# Fitting a nanobody to an archaeal Mrr-like domain

A tryptophan sits on a strand of our target, a domain from an archaeal restriction system protein Mrr-like N-terminal domain-containing protein. Nearby are a methionine, a proline and lysine-rich helices. What should a nanobody offer this surface?

Target sequence: MPRDNEVKLIAKLLLERLANMDKWGGAHSELKRVAKSLPLYIRETAKGKKQINQAVKLLLNQRFLLMKPSTGEWHVSLNPSMKKEIMDFIEENDKEDYKI

Starting nanobody: QVQLQESGGGLVQAGGSLRLSCAASGNTDLIIIMGWYRQAPGKERELVASIILDSTTYYADSVKGRFTISRDNAKNTVYLQMNSLKPEDTAVYYCAAEEFSGSGISFKDEEAYDYWGQGTQVTVSS

Structure prediction before any mutation:
């Protein structure tokens, strides 16, 4: 089973959640809140929690996410400079749904 | 499963500089957040600086502009460059690391961190 695909699906969900909330650049949200918006079958298992962490790391390394410390929490937004790449990533992983 | 080892502490005169290092070993793949805490005699441990991977940083107000945190992800090492040191910076400095799992605990709260080093003494003489 391709484990990259499962992590990439979670990464896509995180990007979609932020996009649906219109969180770009200076419009940021608590990362823990975004993670808690993921489906229970992902966020309530040890495997799923590890994959969420891997997805966040992937997105940070690709510079798709901007991070900001605020009110004692890490906040996150989509990088507007990477909008095309973010939307391409969402489309690439949306057309071939992966099971988790 | 993660071990943190600090180095670079010592005695320095006010106005001087020190560079602390913290090497992480073991199961480091899930470590996203690393930081430095310090504890002066008779005081509670306080967050000095934090870094996400090798880019986004946070600093306590008392050290902004004087201290710089950085991270070498290839070496799994975080650094604290401390410039313009003052006697009030005298403390034991601890390296800490957190797996980013969405714990809900503030990154300023020491309970947010899963792994801790043994500490390294920094003494700033007047």

Numbering runs sequentially along each chain, with no antibody scheme. Each round mutates the working design, the best nanobody so far. All structures and outcomes are computed, and none is experimentally confirmed.

## Round 1: T56S/S101L

Problem: T56 in CDR2 rests against target M67 and W74, while S101 in CDR3 has no steady partner. What does T56S/S101L do?

Solution: The pair ranks higher and becomes the working design. S56 keeps both contacts and hydrogen-bonds to the M67 backbone. L101 reaches target K32 and A35, and binder E98 gains a salt bridge to K32. Either mutation could be responsible.

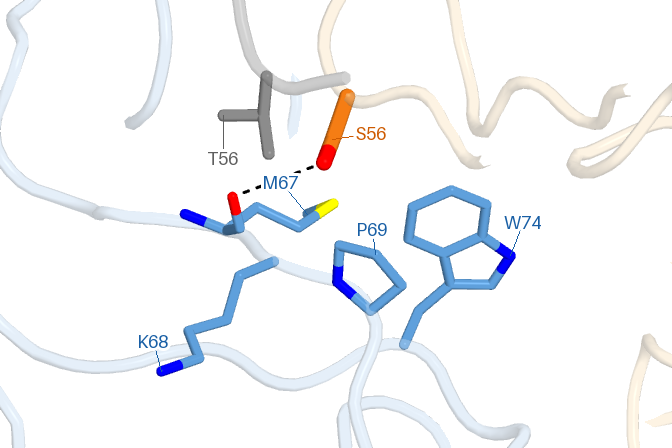
T56S beside target M67 and W74, with the old side chain gray, the new one orange and target residues blue. In every panel, a dashed line is a polar contact in that particular model; the text counts only contacts that most of the models share.

## Round 2: Y58W

Problem: Y58 in CDR2 lies against target P69. How does the larger ring of Y58W fare?

Solution: The mutation is predicted to be neutral and is not kept. W58 still meets P69, apparently adding little here, and binder L101 loses target A35.

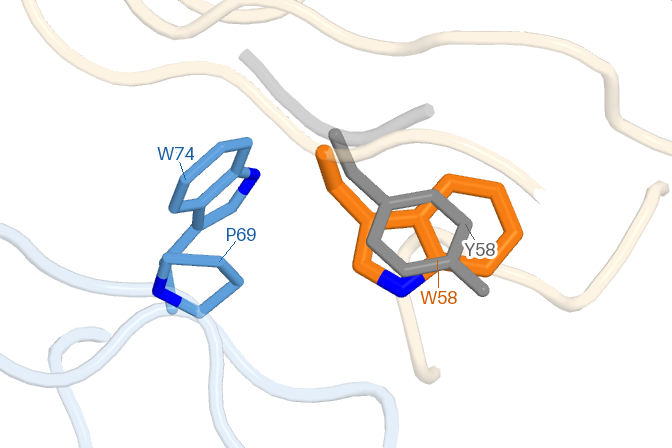
Y58W beside target P69 and W74.

## Round 3: I52T

Problem: Binder I52 in CDR2 contacts target M67 and W74. What happens with the smaller, polar I52T?

Solution: The ranking hardly moves, so isoleucine stays. T52 retains both contacts. Binder D54 and E99 gain hydrogen bonds to target M67 and N53 respectively, while binder L101 loses target A35. Gains and losses may cancel.

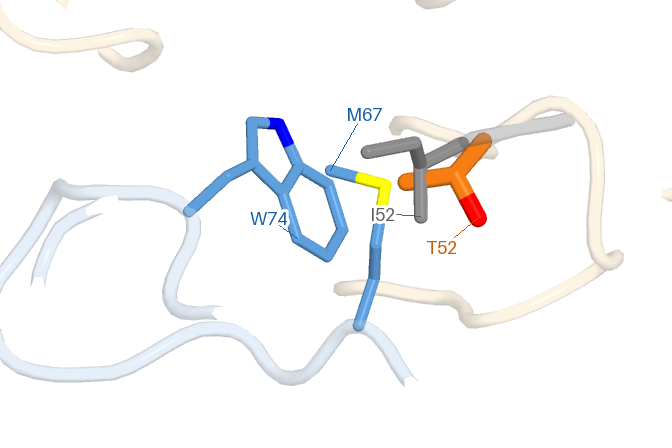
I52T near target M67 and W74, with the old binder laid onto the new pose.

## Round 4: F100L

Problem: F100 in CDR3 now touches A35 and I52 on the target's helices. What comes of removing its ring with F100L?

Solution: Predicted affinity increases, and the mutation is kept. L100 nestles against target L31, K32 and A35, and its backbone hydrogen-bonds to K32. A smaller, branched side chain may let the loop settle more snugly.

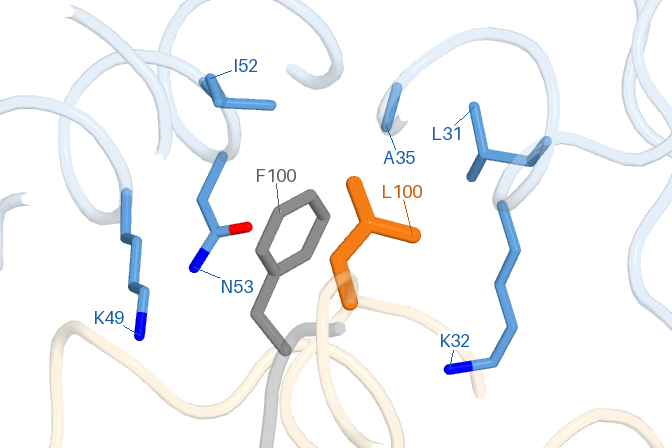
F100L among target L31, K32, A35 and I52.

## Round 5: S50F

Problem: S50 in CDR2 only grazes target W74. How does S50F change things?

Solution: The variant ranks far lower and is discarded. It cannot be placed reliably on the target, so its contacts are unknown. Crowding near W74 is one possible cause.

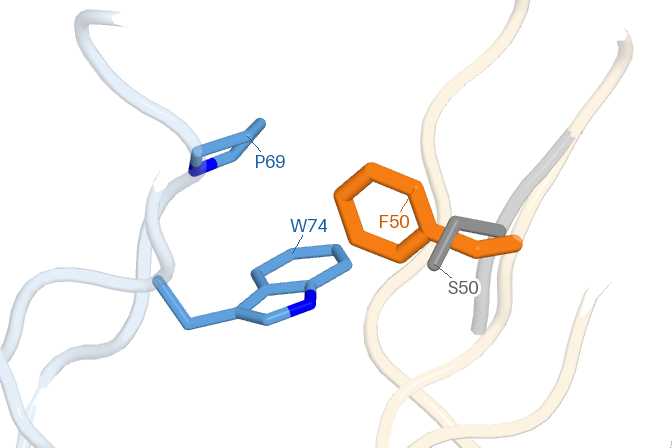
S50F near target P69 and W74, with the variant laid onto the earlier design's pose.

## Round 6: I52W

Problem: Binder I52 still sits against target M67 and W74. What does the bulkier I52W do?

Solution: It gives a far poorer predicted binder with an uncertain pose, and is dropped. Since threonine is tolerated here, the likely difficulty is size.

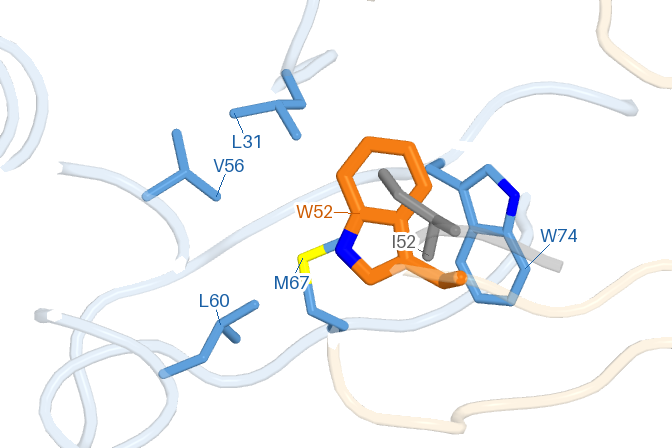
I52W with target L60, M67 and W74.

## Round 7: Y58I/S106L

Problem: Binder Y58 now touches target P69 and W74, and S106 in CDR3 hydrogen-bonds to the target's G72 backbone. Where does Y58I/S106L rank?

Solution: Far lower, so the working design stands. I58 keeps both partners, but L106 has no stable contact and the nanobody shifts. Losing the serine hydroxyl may loosen CDR3, though losing the ring at 58 could also matter.

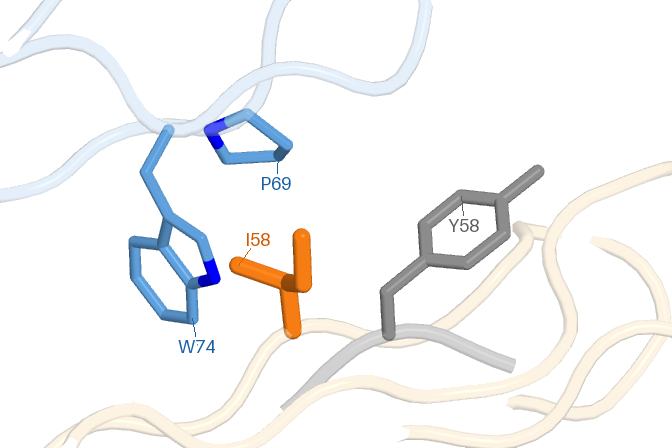
Y58I beside target P69 and W74.

## Round 8: I51W/F107W

Problem: I51 in CDR2 brushes target W74. F107 in CDR3 contacts target P69, G72, E73 and W74, with a backbone-to-backbone hydrogen bond to G72. What follows from I51W/F107W?

Solution: Predicted affinity decreases sharply, and neither mutation is kept. No dependable pose emerges. Either tryptophan might be too large for its position.

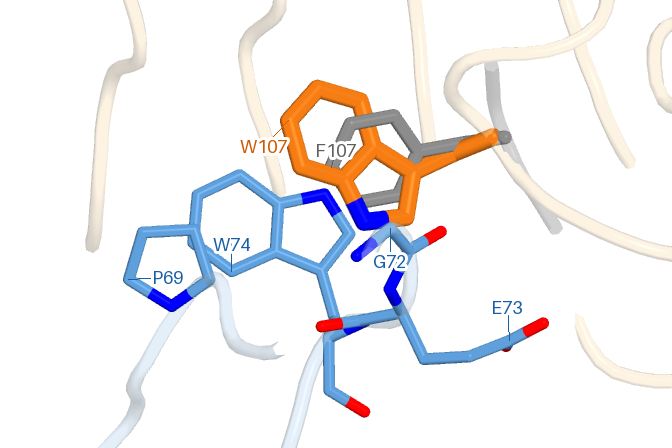
F107W with target P69, G72, E73 and W74.

## Round 9: L101G

Problem: L101 in CDR3 now lies along target A35, K36 and R43. What if L101G removes its side chain?

Solution: The mutation is predicted to be strongly deleterious and is rejected. G101 holds no lasting contact, although the backbone of binder I105 gains a hydrogen bond to target K32. Leucine probably contributes by covering alanine and the nonpolar stems of lysine and arginine.

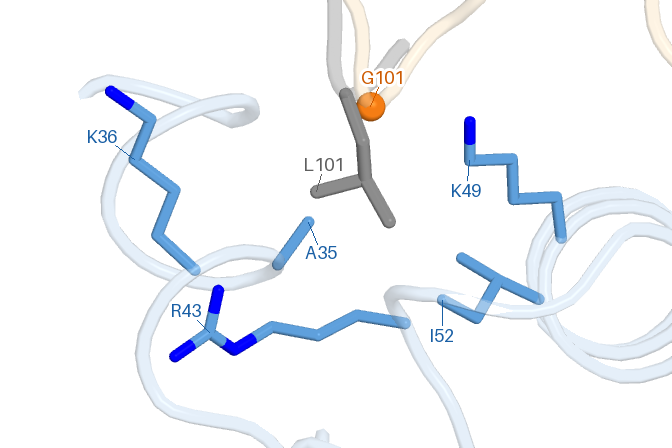
L101G near target A35, K36 and R43.

## Round 10: I52L/G102W

Problem: Binder I52 meets target M67 and W74, while G102 in CDR3 skims target K32 and K36. How does I52L/G102W compare?

Solution: It ranks far lower and is set aside. L52 keeps its partners and W102 reaches target K32, A35, K49 and I52, but the pose shifts and CDR1 contacts rearrange. The added bulk may displace the nanobody, although neither mutation is tested alone.

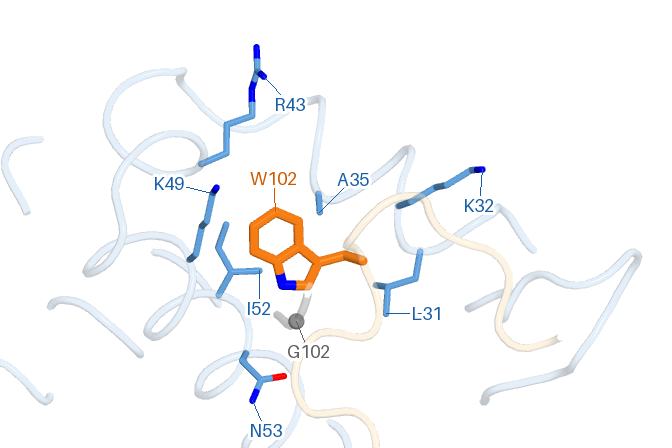
G102W among target K32, A35, K49 and I52, with the old binder laid onto the new pose.

## Round 11: F107L

Problem: Binder F107 spans target P69 and G72 through W74. What is the effect of F107L?

Solution: Predicted affinity decreases, so phenylalanine remains. L107 makes no consistent contact, and the backbone bond to G72 disappears. This patch seems to suit a flat ring better than a branched chain.

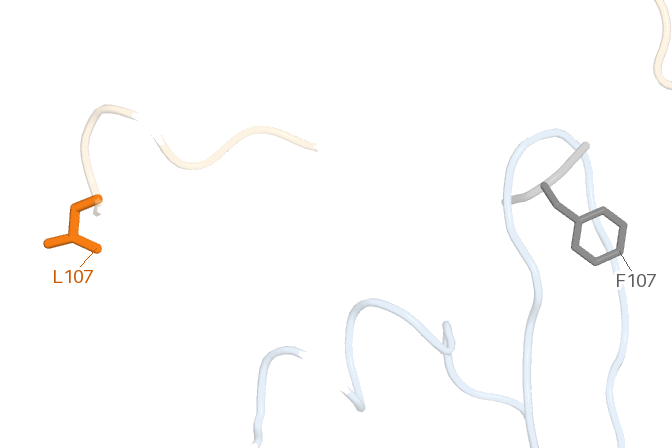
F107L, with the old binder laid onto the new pose and no target residue close enough to draw.

## Round 12: I32L

Problem: I32 in CDR1 leans on target N53. Does moving its branch point with I32L matter?

Solution: The variant is a poorer predicted binder and is not adopted. L32 still touches N53, so the contacts leave the decline unexplained.

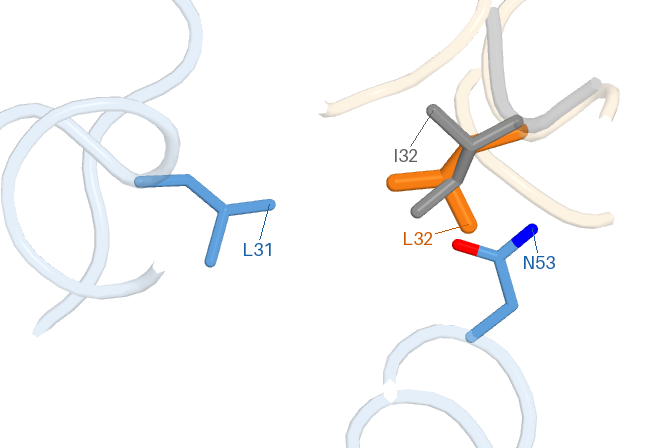
I32L beside target L31 and N53.

## Round 13: Y58W

Problem: Binder Y58 contacts target P69 and W74. How does Y58W fare now that the working design carries L100?

Solution: This time it is predicted to be beneficial and is carried forward. W58 touches both residues, and binder S56 regains its hydrogen bond to the target's M67 backbone. Given the neutral result in round 2, F100L may have subtly changed how the larger ring fits.

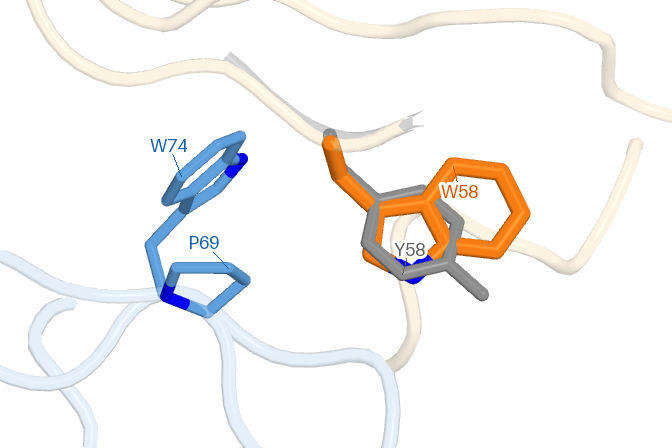
Y58W next to target P69 and W74.

## Round 14: S56V/I105H

Problem: Binder S56 touches target M67 and W74 and bonds to the M67 backbone, while I105 in CDR3 meets target E73. What does S56V/I105H bring?

Solution: Predicted affinity is essentially unchanged, and the pair is left behind. V56 keeps the packing without the hydrogen bond, the H105 backbone bonds to target K32, and binder W58 loses W74. These changes may offset each other.

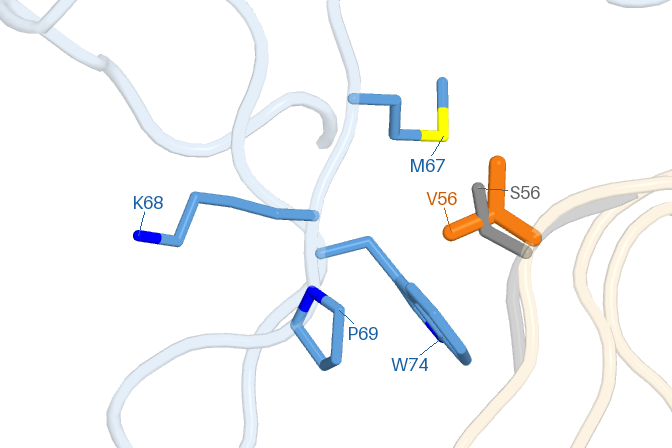
S56V beside target M67 and W74.

## Round 15: S55A/F107Y

Problem: S55 in CDR2 scarcely reaches target L60, and binder F107 covers target P69, G72, E73 and W74. Where does S55A/F107Y land?

Solution: It ranks far lower and is dropped. The contacts are unchanged and offer no explanation. Burying the tyrosine hydroxyl could be costly, but an effect of S55A cannot be excluded.

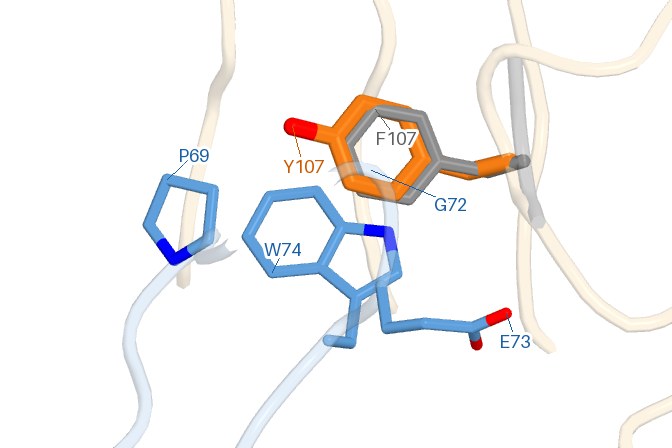
F107Y with target P69, G72, E73 and W74.

## Round 16: I33T/E98M

Problem: I33 in CDR1 rests on target W74, and E98 in CDR3 forms a salt bridge with target K32. What results from I33T/E98M?

Solution: The pair makes a better predicted binder and is kept. T33 still touches W74 and now hydrogen-bonds to it, while M98 has no steady partner. The backbones of binder I31 and G102 gain bonds to target N53 and K32 respectively, and binder W58 loses W74. The new bonds may outweigh the lost salt bridge, but neither mutation can be credited alone.

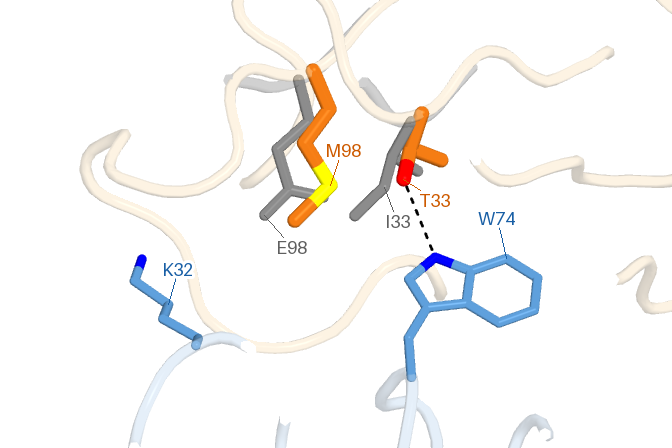
I33T/E98M with target K32 and W74.

## What this target wants

The best design is that of round 16, carrying I33T/T56S/Y58W/E98M/F100L/S101L. It ranks far higher than the start, and its interface is confidently predicted.

Final sequence: QVQLQESGGGLVQAGGSLRLSCAASGNTDLIITMGWYRQAPGKERELVASIILDSSTWYADSVKGRFTISRDNAKNTVYLQMNSLKPEDTAVYYCAAMELLGSGISFKDEEAYDYWGQGTQVTVSS

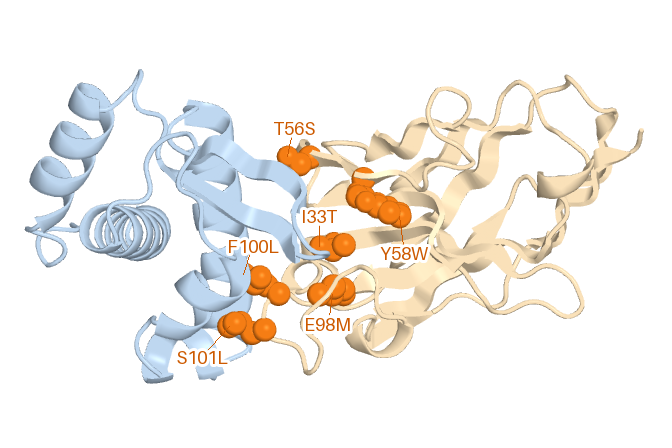
The final complex, with the target pale blue, the binder pale orange and side chains that differ from the start as orange spheres.

Around target W74 and M67, the predictions favor modest side chains: threonine at binder position 33, isoleucine or threonine at 52, and a small residue such as serine at 56. Target P69 is best met by binder F107 and, with L100 present, W58, while binder S106 bonds to the neighboring target loop.

Against the target's helices, they favor leucines at binder positions 100 and 101 and isoleucine at 32. Binder backbone groups engage target K32 and N53, and a salt bridge to K32 appears dispensable.

They disfavor large aromatics at binder positions 50 and 52 and glycine at 101. Every variant replacing F107 also ranks lower, although only F107L isolates that position.